# Reading a nanobody interface on an mRNA methyltransferase

The starting design was a 122-residue nanobody against the mRNA m(6)A methyltransferase of *Oxytricha trifallax*, or possibly one domain of it. Every structure and outcome here was predicted, and no binding measurements were involved.

Target sequence: MRRSNKNSYQYQGCIKDQSMWNQIFSDHQVNELGNLFDAIVMDPPWNDTACKLGYQILKDIEIFKNIPIQKLQKNGYLFIWITNLKLESCLEYLKSIGYKRAEILTWVKLNEDKTLHSRIGFDLRHVTEFCVVARPDNKFSELKRISFTHNVPNIIISPVRLVSQKPYQLYEYIEQLLPNRKYAEIFGRPHNHRPYWTTIGNEAIYFLNGQPSKVNKQ

Starting nanobody: QVQLQESGGGLVQAGGSLRLSCAASGTIANISRMGWYRQAPGKERELVASIFRNGYPEYADSVKGRFTISRDNAKNTVYLQMNSLKPEDTAVYYCAVDEIDDDSDDSDDIYWGQGTQVTVSS

Residues are numbered sequentially along each chain, not by an antibody scheme. The nanobody's CDR1 reached target Lys95, while CDR2 lay against helical target residues including Gln70, Lys71, Glu92 and Ser96. The acidic CDR3 ran along the target's Lys100 strand and met the loop bearing Asp137, Lys139 and Phe140, which framework Tyr37 also touched.

All mutations were in the nanobody. Each mutant was built from and compared with the incumbent, the best design up to that point.

## 1. p.Arg33Met and p.Asp98Ile

Arg33 in CDR1 rested on target Phe140. Asp98 in CDR3 also touched Phe140, formed a salt bridge with target Lys139 and sat near the like-charged Asp137.

Predicted binding was greatly diminished by the pair. The mutant could not be placed reliably, so neither its contacts nor the share owed to each mutation could be read. The starting design remained the incumbent.

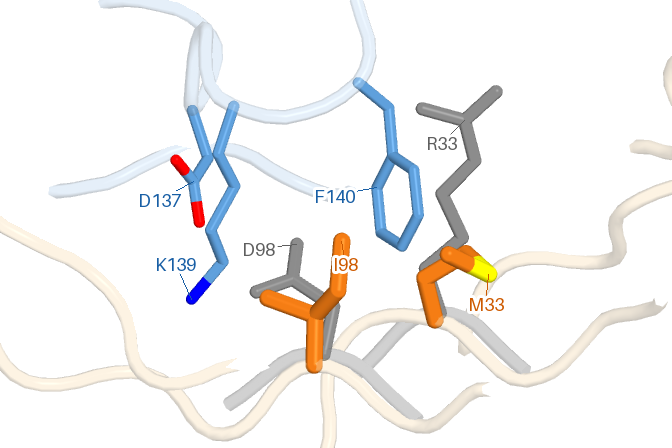
Mutations p.Arg33Met and p.Asp98Ile are overlaid on the earlier pose, with old side chains gray, new ones orange and target Asp137, Lys139 and Phe140 blue. In every panel, a dashed line is a polar contact in that particular model; the text counts only contacts that most of the models share.

## 2. p.Asp101Arg and p.Asp106Glu

Both CDR3 aspartates made backbone hydrogen bonds to target Lys100.

The prediction was an improvement on the incumbent, and both mutations were carried forward. Glu106 kept its bond, the nanobody's Arg101 only grazed Lys100, and Asp98 and Glu99 lost their hold on target Lys139. These contacts did not explain the gain. Less repulsion within the acidic loop may have helped, but neither mutation was tested alone.

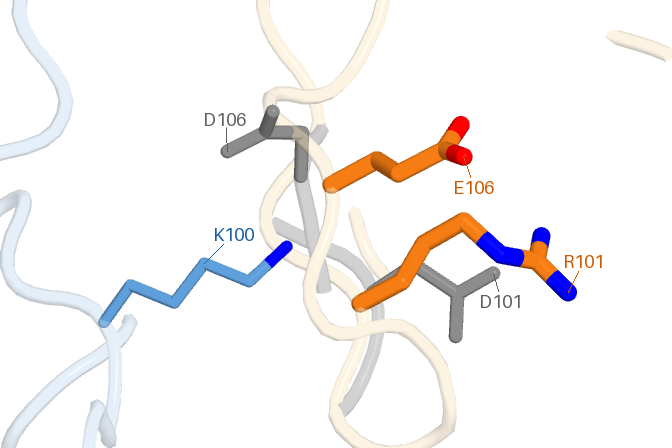
Mutations p.Asp101Arg and p.Asp106Glu are shown with target Lys100.

## 3. p.Tyr56Asn

Tyr56 in CDR2 lay against target Gln70 and Lys71.

The mutant was predicted to perform far worse than the incumbent and was discarded. No dependable binding position emerged. A small amide probably could not replace the broad ring as a surface for those long target side chains.

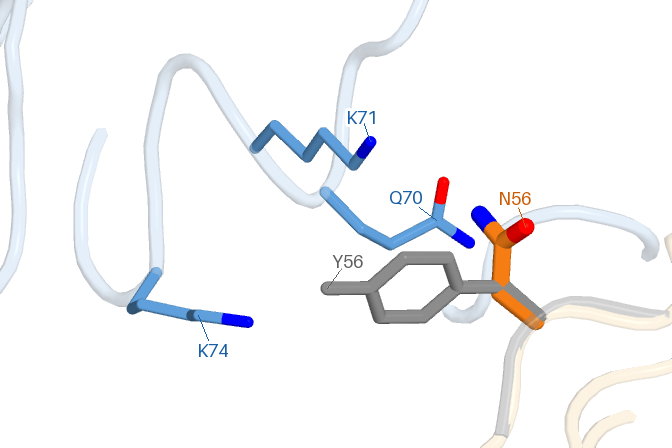
Mutation p.Tyr56Asn is overlaid on the earlier pose near target Gln70, Lys71 and Lys74.

## 4. p.Tyr56Val

Here a compact hydrophobic side chain replaced the ring that covered target Gln70 and Lys71.

The modelled interface became weaker, and the incumbent stood. Val56 touched Gln70 but no longer Lys71, although Glu99 regained its backbone bond to target Lys139. Hydrophobicity without sufficient reach was apparently not enough.

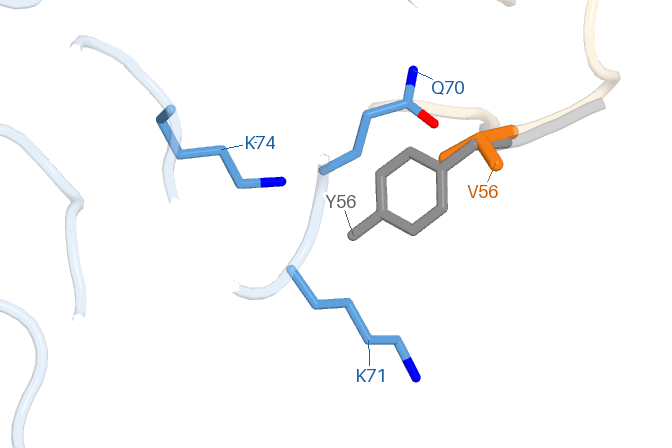
Mutation p.Tyr56Val is shown with target Gln70, Lys71 and Lys74.

## 5. p.Asn54Thr

Asn54 in CDR2 nestled against target Ser96 and Ile97, its backbone hydrogen-bonded to that of Ser96.

In silico, affinity declined steeply, and the mutation was dropped. The mutant's placement was too uncertain to interpret. Asparagine tolerates turn conformations that beta-branched threonine disfavors, so the loop may have lost the shape needed for that backbone bond.

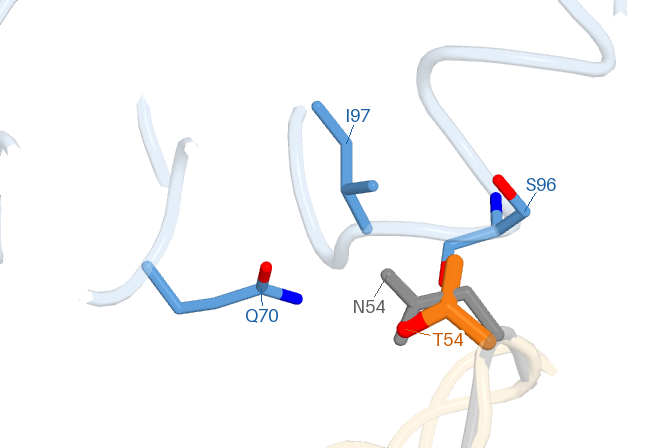
Mutation p.Asn54Thr is overlaid on the earlier pose near target Gln70, Ser96 and Ile97.

## 6. p.Ser50Asp and p.Asp102Glu

Ser50 in CDR2 touched target Phe140. Asp102 in CDR3 lay on target Leu91 near the like-charged Glu92, with a salt bridge to Lys95 and a backbone bond to target Arg101.

With this pair, predicted binding got worse, and neither was kept. Asp50 made no consistent target contact, while Glu102 traded the Lys95 salt bridge for one with target Arg101. New bonds elsewhere, to target Lys95 and Lys139, did not compensate. A carboxylate beside an aromatic ring may have been costly, though the two effects could not be separated.

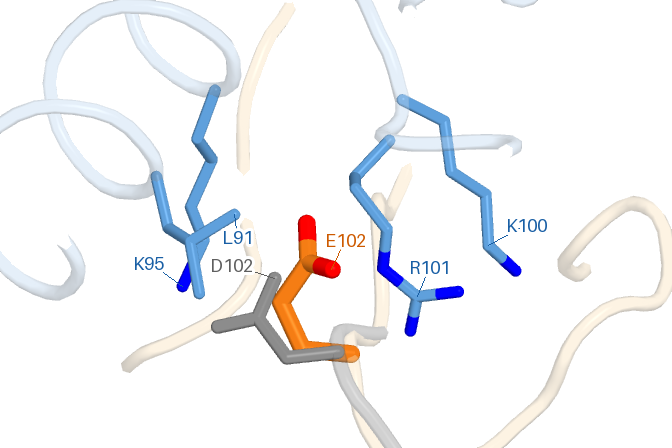
Mutation p.Asp102Glu is shown with target Leu91, Lys95, Lys100 and Arg101.

## 7. p.Asp102Ser

This mutation removed the carboxylate that lay by target Leu91, paired with Lys95 and approached Glu92.

Predicted binding was essentially unaffected, so the incumbent stayed. Ser102 only brushed target Leu91, Lys95 and Arg101. The salt bridge thus seemed dispensable, perhaps because repulsion from Glu92 had offset its benefit.

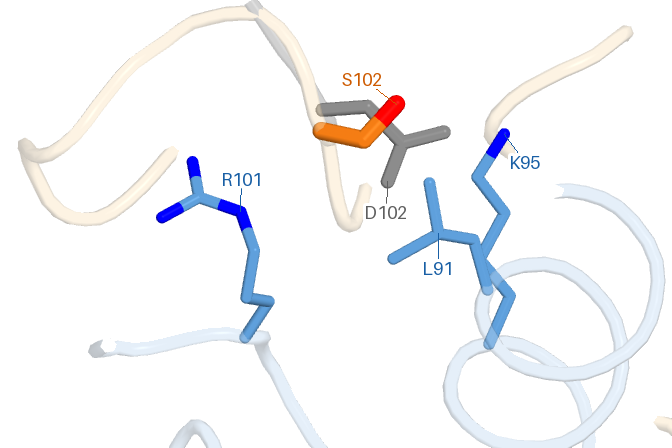
Mutation p.Asp102Ser is shown with target Leu91, Lys95 and Arg101.

## 8. p.Arg33Phe and p.Asp105Glu

Arg33 leaned on target Phe140, whereas Asp105 in CDR3 made only glancing contact with target Lys100.

The computed result was a regression from the incumbent, and both were set aside. Phe33 still met Phe140, and Glu105 skimmed target Lys100 and Arg101. Ser32 and Arg53 gained hydrogen bonds to the target backbone, while Ile100 left target Tyr99. These small shifts offered no clear cause.

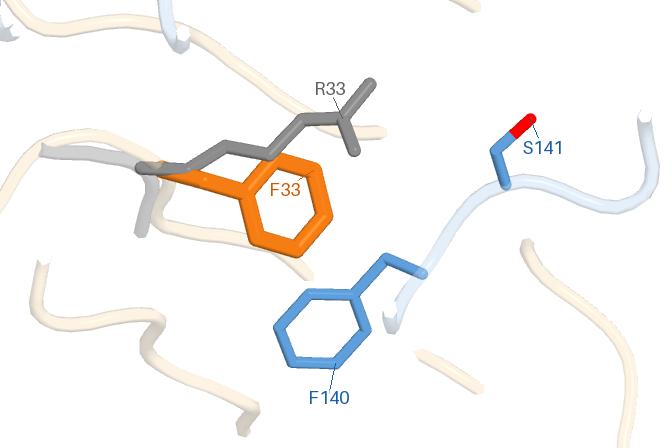
Mutation p.Arg33Phe is shown with target Phe140 and Ser141.

## 9. p.Arg53Phe and p.Tyr56Phe

Arg53 in CDR2 formed a salt bridge with target Glu92 and lay against Ser96, bonding backbone to backbone. Tyr56 covered target Gln70 and Lys71.

This mutant was expected to perform worse than the incumbent and was not retained. Both phenylalanines preserved the packing, and the Ser96 bond survived. However, the Glu92 salt bridge disappeared, as did that between Asp102 and target Lys95, while Asp98 regained target Lys139. Losing the arginine's charge was a plausible cause, but the missing tyrosine hydroxyl could also have mattered.

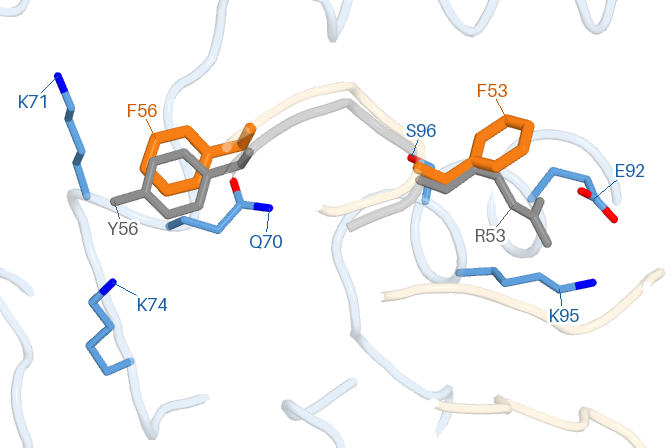
Mutations p.Arg53Phe and p.Tyr56Phe are shown with target Gln70, Lys71, Lys74, Glu92, Lys95 and Ser96.

## 10. p.Arg33Leu

An aliphatic side chain took the place of the arginine resting on target Phe140.

The modelled interface was neither appreciably stronger nor weaker, and Arg33 was retained. Leu33 maintained the Phe140 contact. Asp98 and Glu99 re-engaged target Lys139, while Asp108 lost its salt bridge to target Lys100. Positive charge therefore appeared unnecessary at position 33.

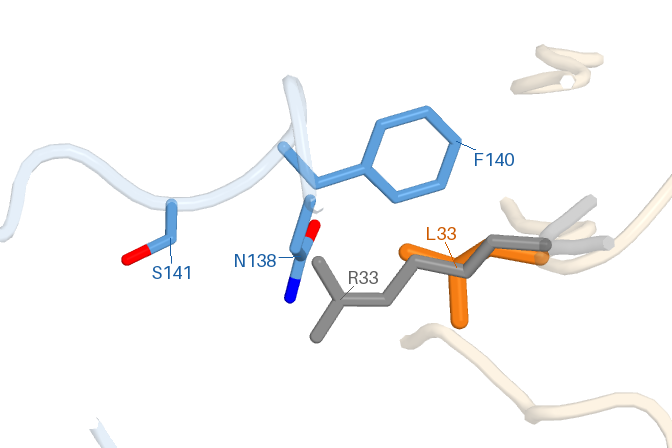
Mutation p.Arg33Leu is shown with target Asn138, Phe140 and Ser141.

## 11. p.Tyr56Arg

A long, positive side chain replaced the ring lying on target Gln70 and Lys71.

Computed affinity fell far below the incumbent's, and the mutation was rejected. No trustworthy arrangement of the complex was found. Besides removing the ring, arginine may have been repelled by target Lys71 and Lys74.

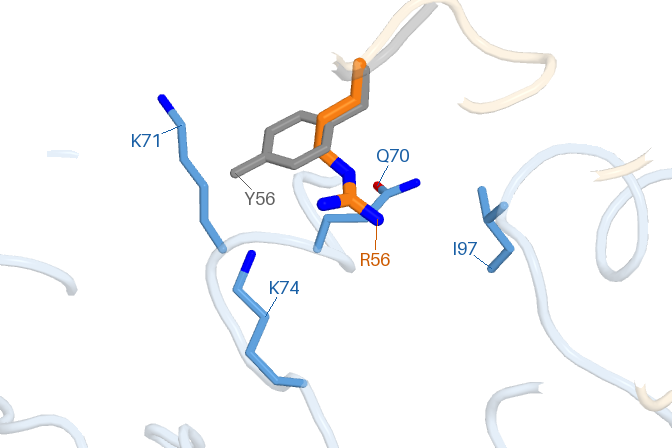
Mutation p.Tyr56Arg is overlaid on the earlier pose near target Gln70, Lys71, Lys74 and Ile97.

## 12. p.Ser104Pro

Ser104 in CDR3 made a backbone hydrogen bond to target Lys100.

Predicted binding got better, and Pro104 joined Arg101 and Glu106 in the new incumbent. The proline settled against target Arg101, Asp103 took over the backbone bond to Lys100, and Asp98 and Glu99 recovered their bonds to target Lys139. Proline restricts backbone motion and may have held this flexible loop in a suitable shape.

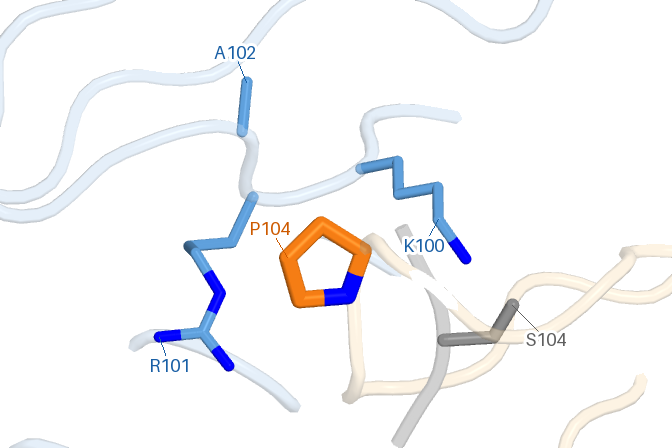
Mutation p.Ser104Pro is shown with target Lys100, Arg101 and Ala102.

## 13. p.Tyr56Arg

Arginine again replaced the tyrosine on target Gln70 and Lys71, now with Pro104 present.

Binding was predicted to be sharply diminished, leaving the incumbent unchanged. Arg56 hydrogen-bonded to the backbone of target Lys65 and Ile67 and touched Pro68 and Gln70, but abandoned Lys71. Ala96 also lost target Phe140. The added hydrogen bonds apparently could not make up for the ring.

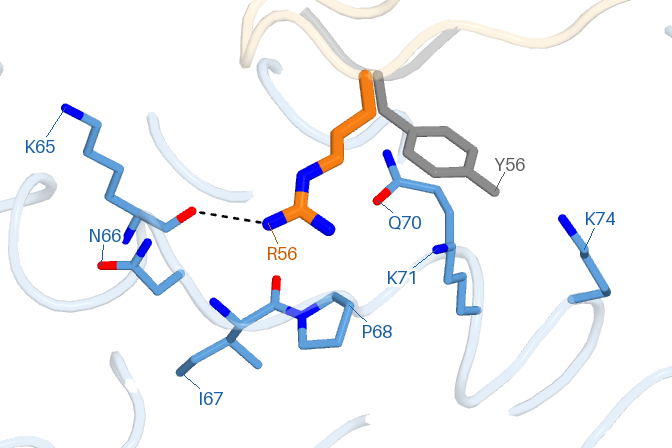
Mutation p.Tyr56Arg is shown with target Lys65, Ile67, Pro68, Gln70, Lys71 and Lys74.

## 14. p.Tyr56Glu and p.Asp108Gly

Tyr56 spanned target Gln70 and Lys71, and Asp108 in CDR3 lay against target Lys100 in a salt bridge.

The prediction showed a severe regression, and neither mutation advanced. Glu56 touched only Gln70, forming no salt bridge with the nearby lysines. Gly108 gave up Lys100 for a backbone bond to target Asp137, and Phe52 and Ile100 replaced Tyr37 and Ala96 on target Phe140. Ring loss fitted the earlier results at position 56, although glycine might also have loosened CDR3.

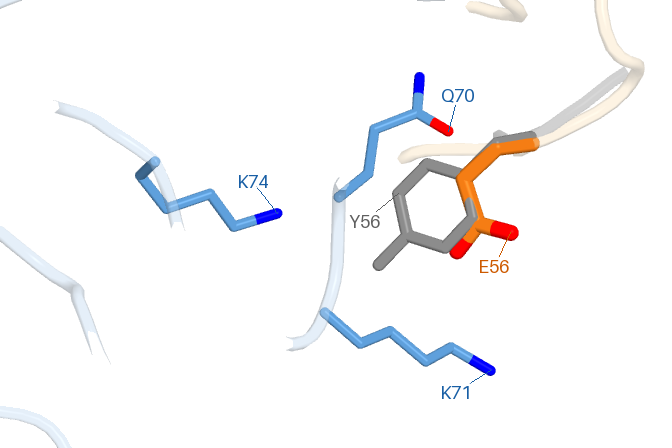
Mutation p.Tyr56Glu is shown with target Gln70, Lys71 and Lys74.

## 15. p.Asp98Leu

Asp98 touched target Phe140 and paired with Lys139, close to the negative Asp137.

The mutant was predicted to outperform the incumbent and replaced it. Leu98 fitted against all three target residues, and Leu47 and Ser50 closed onto Phe140, though Glu99 and Ile100 lost some contacts. Better packing and relief of repulsion probably outweighed the lost salt bridge. Isoleucine had appeared here in the much poorer first mutant, so its branching or the accompanying p.Arg33Met may have mattered.

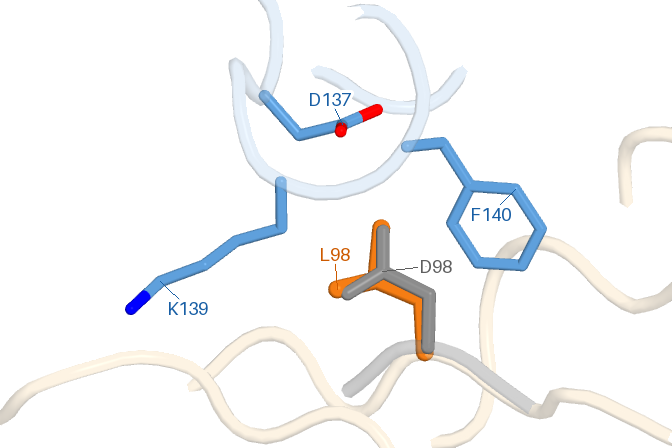
Mutation p.Asp98Leu is shown with target Asp137, Lys139 and Phe140.

## The final design and what the target favors

The best design overall combined p.Asp98Leu, p.Asp101Arg, p.Ser104Pro and p.Asp106Glu. It was predicted to bind far better than the starting nanobody, with a confidently modelled interface.

Final nanobody: QVQLQESGGGLVQAGGSLRLSCAASGTIANISRMGWYRQAPGKERELVASIFRNGYPEYADSVKGRFTISRDNAKNTVYLQMNSLKPEDTAVYYCAVLEIRDDPDESDDIYWGQGTQVTVSS

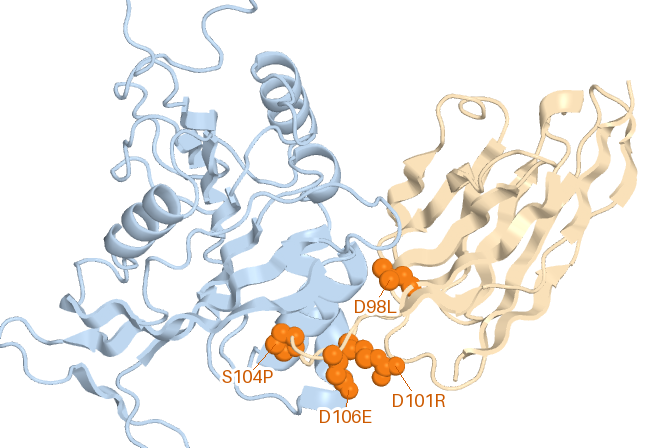
The final complex is shown with the target pale blue, the nanobody pale orange and the side chains that differ from the start as orange spheres.

The predictions favored close packing around target Phe140, with leucine at nanobody position 98 alongside Tyr37, Leu47, Ser50, Ala96 and Ile110. Position 33 accepted arginine or leucine.

In CDR2, they favored Tyr56 across target Gln70 and Lys71, and Asn54 against Ser96 and Ile97. Support for Arg53 opposite target Glu92 was weaker, since it came from a double mutant.

Along the target's Lys100 strand, they favored a CDR3 with backbone hydrogen bonds and proline at position 104. The nanobody's Arg101 and Glu106 were supported only as a pair, and the charge at position 102 appeared optional.

The predictions argued against small or charged replacements for Tyr56, threonine at position 54, aspartate at position 98 and, more tentatively, aspartate at position 50. Side-chain fit and loop shape seemed better guides here than added salt bridges or hydrogen bonds.